Side-chain swaps in a minibinder against a bacterial HIT domain-containing protein

The site on this bacterial HIT domain-containing protein poses a problem of mixed chemistry. A helix and the loop after it present aliphatic side chains and prolines among charged residues and exposed backbone, so a binder has to cover the nonpolar surface without stranding the polar groups around it. The structures and outcomes here all come from prediction, and none is measured in an experiment.

Target sequence: MFTLHSRLEQDTIPVADLGVSRLCMMNDARYPWFILIPRVGGITELYELEQEVLVQVMKESCALAEAMMQAFHGQKMNVAALGNIVPQLHIHHVVRAEGDAAWPAPVWGVGQTEPMGTAQARARIQVLLPELITRLPDLAVA

Starting binder sequence: VSEDVEELLDNPNFVKALKRILKEFANGDDYEVILKKLKALFKVFGIVIDDEEVAEIFLKLMKKFKGEM

This is the structural model for those sequences.
Amino acid sequence: MFTLHSRLEQDTIPVADLGVSRLCMMNDARYPWFILIPRVGGITELYELEQEVLVQVMKESCALAEAMMQAFHGQKMNVAALGNIVPQLHIHHVVRAEGDAAWPAPVWGVGQTEPMGTAQARARIQVLLPELITRLPDLAVA
Amino acid sequence: VSEDVEELLDNPNFVKALKRILKEFANGDDYEVILKKLKALFKVFGIVIDDEEVAEIFLKLMKKFKGEM
């Protein structure tokens, strides 16, 4: 049974369910930052996924990355599965550009989180999701 | 519902995604997939519609954008 880890639920804004993954947005205005969480219970590492699920997760990750780069006009996509604090498998996708708050460092441990208001969060989602829908046939908006 | 969709035709993000979806159908993509994408797109902008409604709206939108595909 899949259940989203409480800290992921607290720190993110729900966006959509894709074919096999849940898509959430980090509540941090500093970066376009989205997280894929494969909807598989008890999984902490990518290699624990069945092969067909793993392939689909990677297709969703690539589609998300491309949609984010188009939507937010980035220079580089950072993709990471860390998990030292929240062990549930979740894959970060962060659009980066020169002059962003942490450039050129990874975003973790740099500066302070800047929570979004409801309107700002909705606007960011409304910019991303149209780009993602054209790439993924099974997208279900939260 | 049709009035709500007509208002969205002034939103460039909505129209860009809509035209891509309609072009995918014109290029031979699966009809049921196209309807799923349209339902998702409408929901992004606050419009929840059922399968019959989306099929009806799809036909109207295909007619409206016929010369642009």

The 69-residue binder meets the site with its second and third helices. Its Ala17, Ala40, Leu41, Val44 and Phe45 cover a strip formed by the target's Gln126, Leu129, Pro130 and Ile133. At the edges, binder Lys16 and Arg20 pair with target Glu131, and binder Lys36 with target Asp138. Each variant is made from, and compared with, the best design so far, called the baseline.

N13H ranks far higher than the starting design and becomes the baseline. In helix 2, the asparagine only grazes target Gln126 and Val127, whereas the histidine rests against Val127, and binder Val44 picks up a contact with target Pro130. The flat ring probably offers the valine a better surface than a small polar amide does.

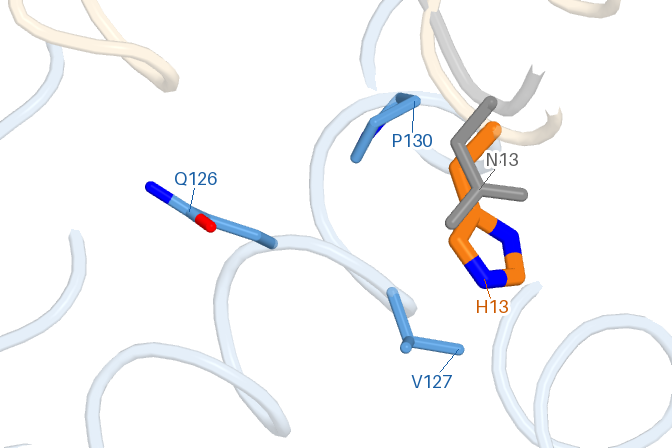
N13H, with the old side chain in gray, the new one in orange, and target Gln126, Val127 and Pro130 in blue. Throughout, dashed lines are the polar contacts of just the one model drawn; the text follows the consensus of the predictions, so the two can differ.

G46D+I49F is computed to be favorable, and both loop swaps are carried forward. Gly46 has no lasting contact with the target, while the aspartate comes just within reach of target Arg122 and Gln126, where its charge could complement the arginine. Position 49 engages the target with neither side chain. Since the swaps arrive together, neither can be given the credit.

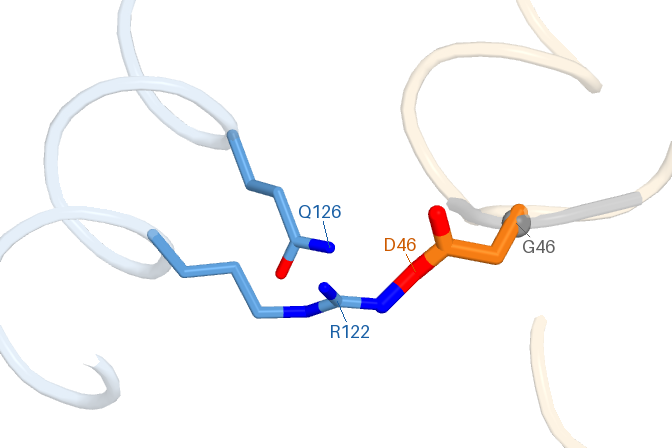
G46D beside target Arg122 and Gln126.

With K16R+F45L, computed binding goes down sharply, and the baseline stands. Arg16 preserves the salt bridge to target Glu131. In helix 3, however, Phe45 lies against target Gln126 and Pro130, and the leucine only skims Gln126. Binder Phe14 gains contact with Pro130 as Val44 loses it, and binder Lys43 gives up its hydrogen bond to the target's Val141 backbone. Losing the ring is a plausible cause, though neither swap is tested alone.

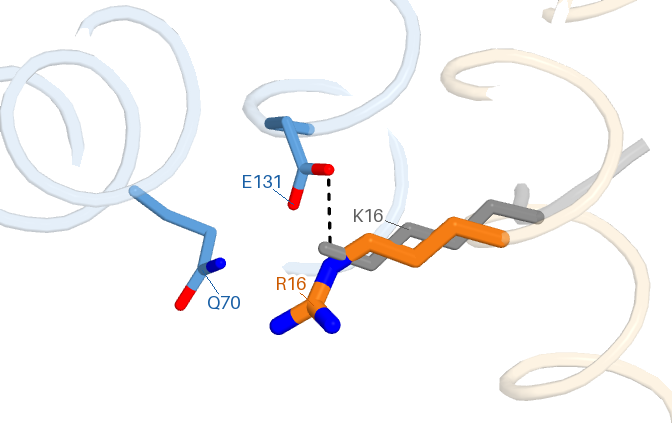
K16R with target Gln70 and Glu131.

V44Y ranks far lower. The valine, in helix 3, sits among target Gln126, Leu129 and Pro130, with its backbone hydrogen-bonded to Gln126. Tyrosine keeps Leu129 and Pro130 and reaches target Ile133 and Val141, but lets go of Gln126. Contacts shift on helix 2 as well, where binder Arg20 leaves target Thr134. This suggests that the large ring fits only by displacing the binder.

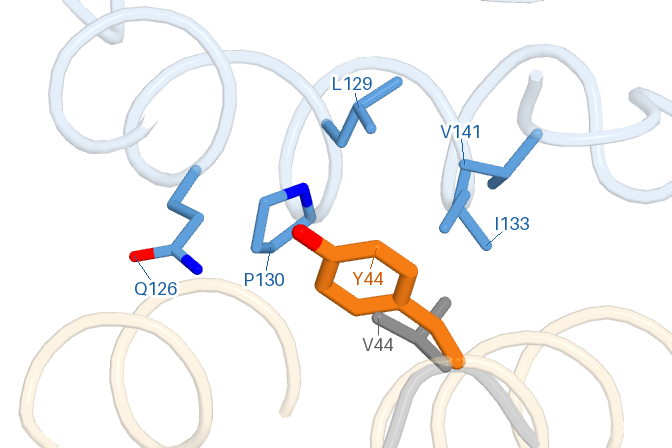
V44Y among target Gln126, Leu129, Pro130, Ile133 and Val141, with the old binder laid onto the new pose.

A40R is computed to be strongly unfavorable. The alanine's methyl group, on helix 3, meets target Ile133. Arginine instead extends to the target loop, touching Asp138 and Leu139 and hydrogen-bonding to the backbone of Pro137 and Leu139. Meanwhile binder Lys37 and Leu41 lose Ile133, and the salt bridge from binder Lys36 to Asp138 breaks. The new bonds apparently cannot repay that disruption.

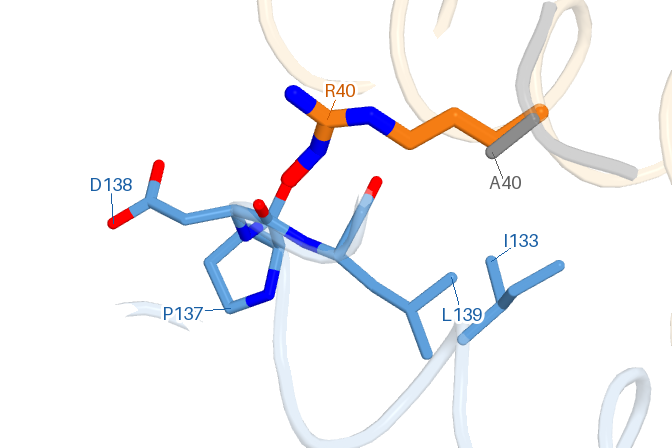
A40R with target Ile133, Pro137, Asp138 and Leu139.

V33W leaves the ranking essentially unchanged and is not kept. The valine in helix 3 just brushes target Pro137, while tryptophan lies across both Pro137 and Asp138. Covering more of this loop evidently brings no net benefit here.

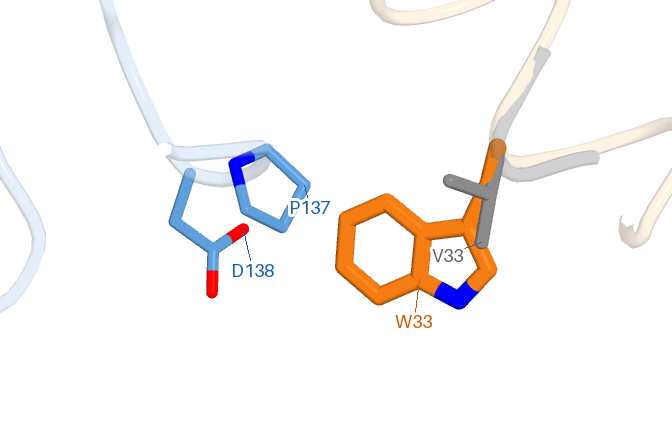
V33W next to target Pro137 and Asp138.

For V44Q, computed binding goes down steeply. The prediction no longer places the binder reliably, so there are no new contacts to compare with the valine's. A reasonable inference is that a longer, flexible amide is a poor match for the close nonpolar surroundings of target Leu129 and Pro130.

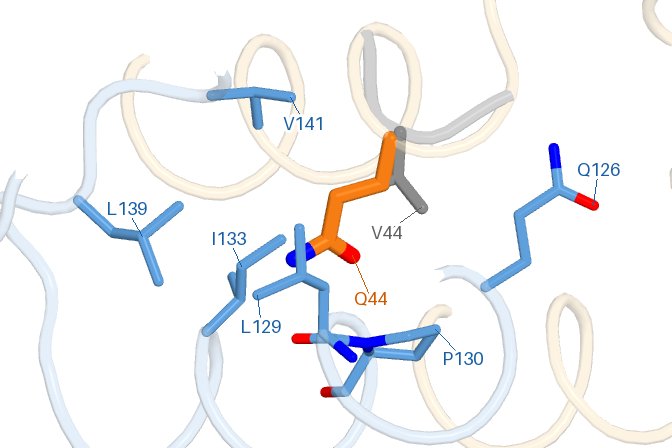
V44Q laid onto the earlier design's pose, with target Gln126, Leu129, Pro130, Ile133, Leu139 and Val141.

D29V ranks higher and joins the baseline. Neither residue at this loop position makes a persistent contact with the target, and the only gain is that nearby binder Val33 settles against target Pro137. The effect may be indirect, through loop shape or the removal of a charge, but the contacts do not establish why.

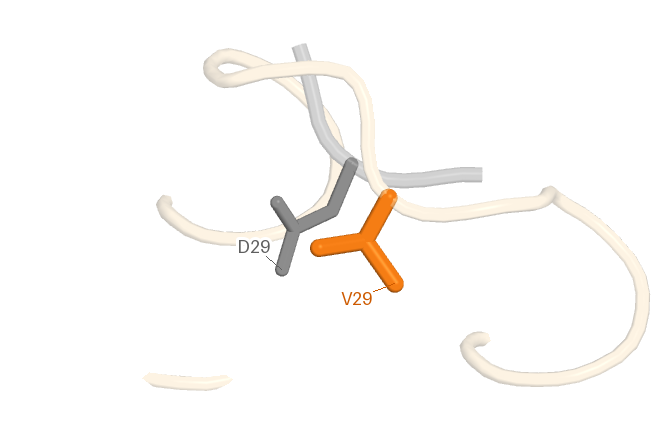
D29V, with no target residue close enough to be drawn.

A17G is computed to be unfavorable. Ala17, in helix 2, presses its methyl group against target Pro130, while glycine has only glancing contact with Pro130 and Thr134. Binder Val33, Lys36 and Val44 also lose some packing. The methyl probably fills a small space over the proline ring, and glycine may loosen the helix too.

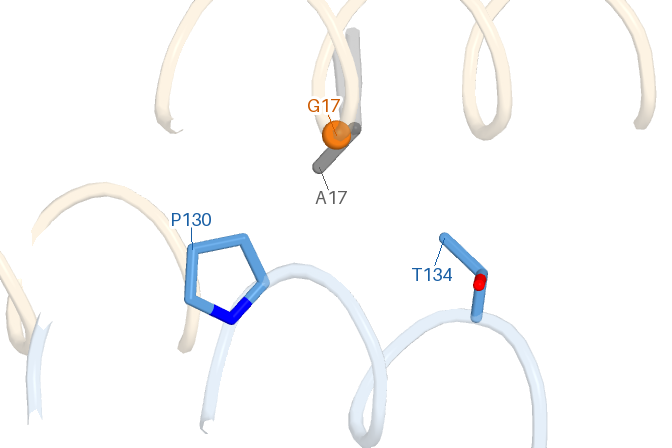
A17G facing target Pro130 and Thr134.

The I21N variant ranks lower. The isoleucine in helix 2 makes marginal contact with target Ile133 and Thr134, and asparagine loses even that. Binder Val33, Leu41 and Val44 also come away from target Pro137, Ile133 and Pro130, respectively. Ile21 may therefore serve as hydrophobic support for the residues that meet the target directly.

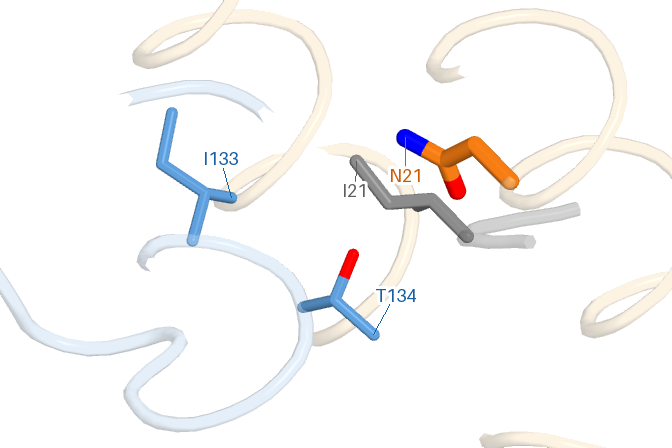
I21N near target Ile133 and Thr134.

R20K makes no appreciable difference to computed binding, so the arginine stays in helix 2. Lysine still lies against target Thr134 and near the like charge of target Arg135, but lacks the salt bridge to Glu131. That bridge seems dispensable, perhaps because binder Lys16 pairs with the same glutamate.

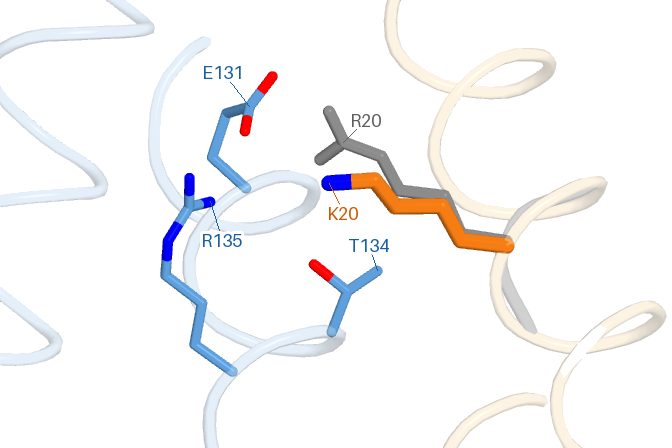
R20K with target Glu131, Thr134 and Arg135.

With E24Q, computed binding goes up, and this variant becomes the baseline. The glutamate in helix 2 scarcely reaches target Thr134, whereas glutamine hydrogen-bonds to its backbone. An amide can donate to a backbone carbonyl, which a carboxylate cannot, and this plausibly outweighs the lost contact between binder Leu41 and target Ile133.

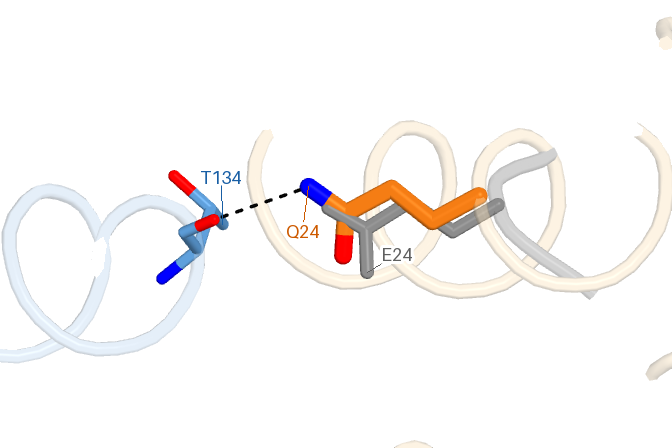
E24Q beside target Thr134.

F45Y ranks about level with the baseline and is not adopted. Tyrosine covers target Gln126 and Pro130 as phenylalanine does, although binder Val44 slips off Pro130. The shared ring seems to be the useful part, with the hydroxyl simply tolerated.

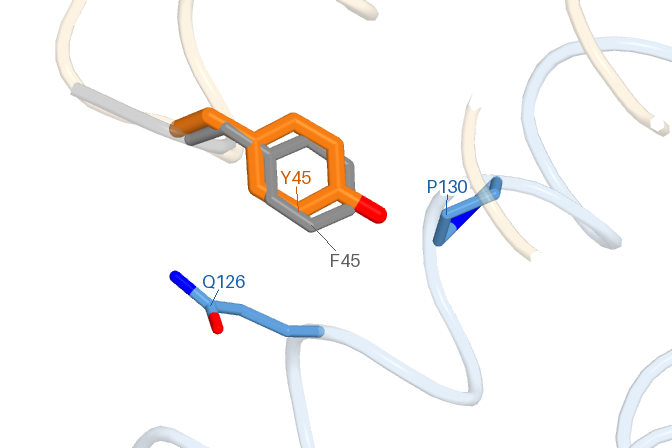
F45Y against target Gln126 and Pro130.

Q24R ranks lower, so the glutamine remains. Arginine also hydrogen-bonds to the backbone of target Thr134, so that bond alone cannot explain the preference at this position. The differences lie nearby: binder Lys37 trades its own bond to Thr134 for the backbone of target Ile133 and Leu136, and binder Val33 loses target Pro137. A longer, positive side chain may be pushing the lysine aside.

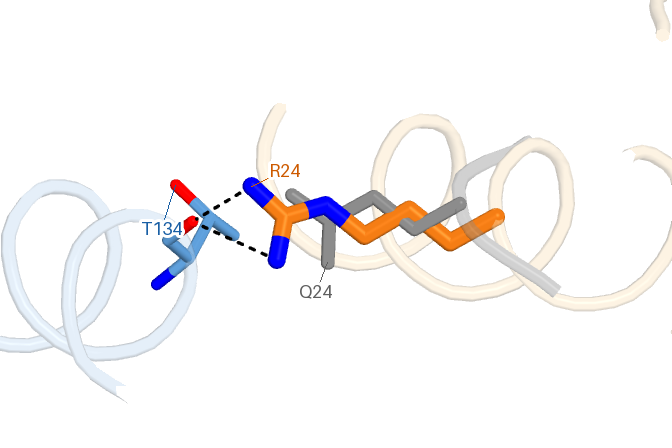
Q24R beside target Thr134.

K37F is computed to be very unfavorable. From helix 3, the lysine both leans on target Ile133 and hydrogen-bonds to the Thr134 backbone. Phenylalanine spreads over target Ile133, Thr134 and Pro137 but cannot donate that bond, and binder Gln24 loses its bond to Thr134 as well. Although binder Lys36 gains one to the Pro137 backbone, the ring probably covers a polar spot while depriving it of partners.

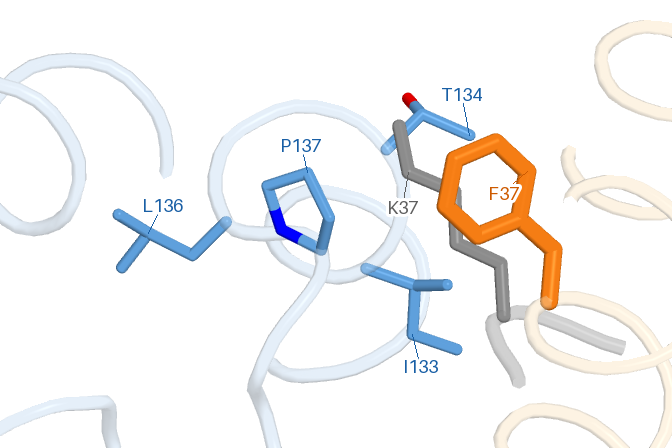
K37F with target Ile133, Thr134, Leu136 and Pro137.

I21M+V44Q ranks far below the baseline. The binder's placement is too uncertain for contacts to be read at either position. V44Q has the same effect alone on an earlier baseline, so it could account for the drop, and little can be concluded about methionine at position 21.

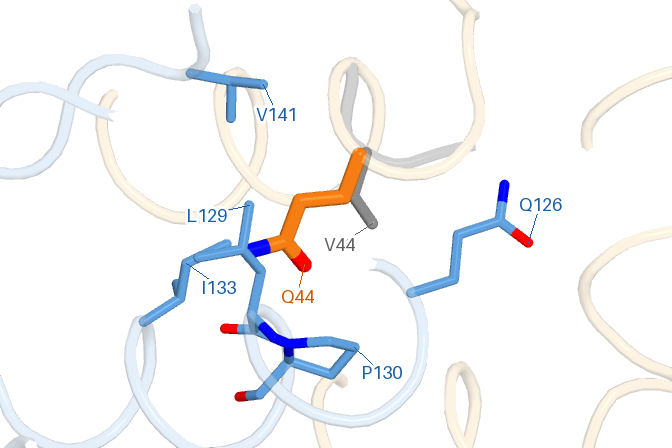
V44Q in the double variant, laid onto the earlier design's pose, with target Gln126, Leu129, Pro130, Ile133 and Val141.

With K37Y, computed binding goes down. Tyrosine covers target Ile133, Thr134 and Pro137 and, like the lysine, hydrogen-bonds to the Thr134 backbone, which may be why it costs less than phenylalanine. With either ring, though, binder Gln24 loses its bond to Thr134 and binder Val33 loses Pro137. Aromatic bulk here seems to compete with its neighbors.

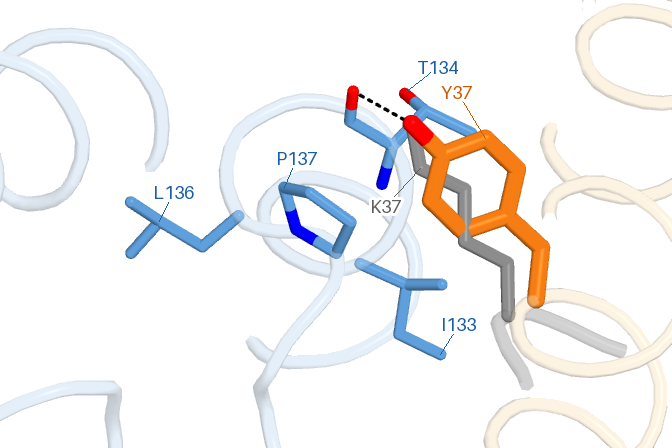
K37Y with target Ile133, Thr134, Leu136 and Pro137.

V44T+K63E is computed to be roughly neutral, and neither swap is kept. Threonine retains the backbone hydrogen bond to target Gln126 and the packing with Gln126 and Leu129, but loses Pro130, while binder Leu41 regains target Ile133. Position 63, in helix 4, stays out of the interface. Unless the swaps offset each other, a small branched shape appears to matter more at position 44 than strictly nonpolar character.

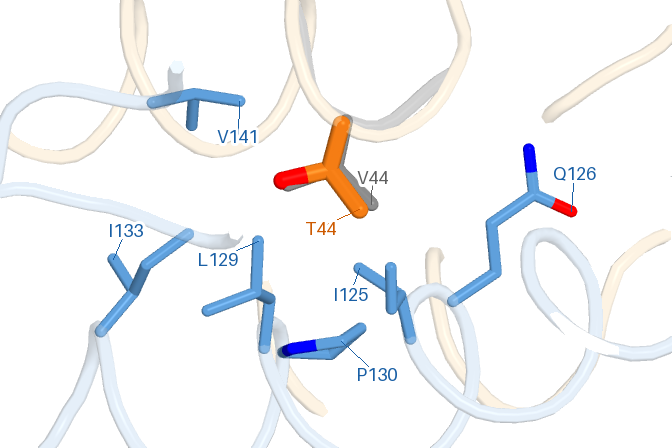
V44T among target Ile125, Gln126, Leu129, Pro130, Ile133 and Val141.

The best design overall carries N13H+E24Q+D29V+G46D+I49F and ranks far higher than the start. Its interface is predicted with confidence, and in this model binder Asp46 forms a salt bridge with target Arg122.

Final binder sequence: VSEDVEELLDNPHFVKALKRILKQFANGVDYEVILKKLKALFKVFDIVFDDEEVAEIFLKLMKKFKGEM

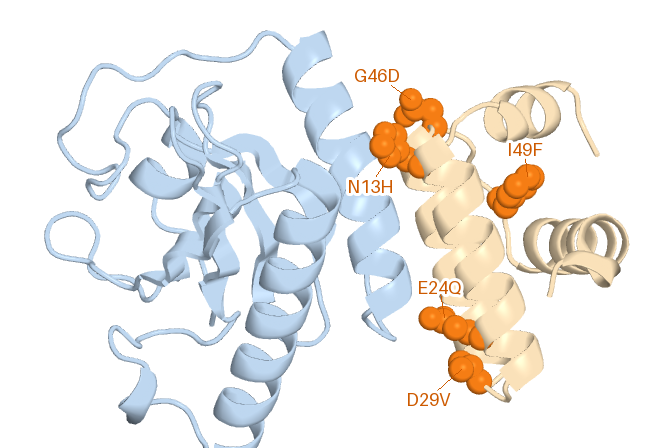
The whole final complex, with the target in pale blue, the binder in pale orange, and side chains that differ from the start as orange spheres.

Against this target, the predictions favor a closely fitted nonpolar center over Leu129, Pro130 and Ile133. On the binder, that means alanine at 17 and 40, a small branched residue at 44, and probably an aromatic ring at 45, with Leu41 alongside and a hydrophobic Ile21 in support. Histidine at 13 extends the covered surface to target Val127.

Around that center, they favor binder Gln24 and Lys37 as donors to the target's Thr134 backbone. Binder Lys16, Lys36 and Asp46 supply opposite charges for target Glu131, Asp138 and Arg122, though their individual worth is not isolated. Valine is preferred to aspartate at binder position 29, while position 20 accepts lysine and position 33 accepts tryptophan. The swaps to avoid are long or bulky side chains at 40 and 44, glycine at 17, asparagine at 21, arginine at 24 and aromatic rings at 37. Several of these make new contacts of their own, yet predicted binding falls as their neighbors lose theirs.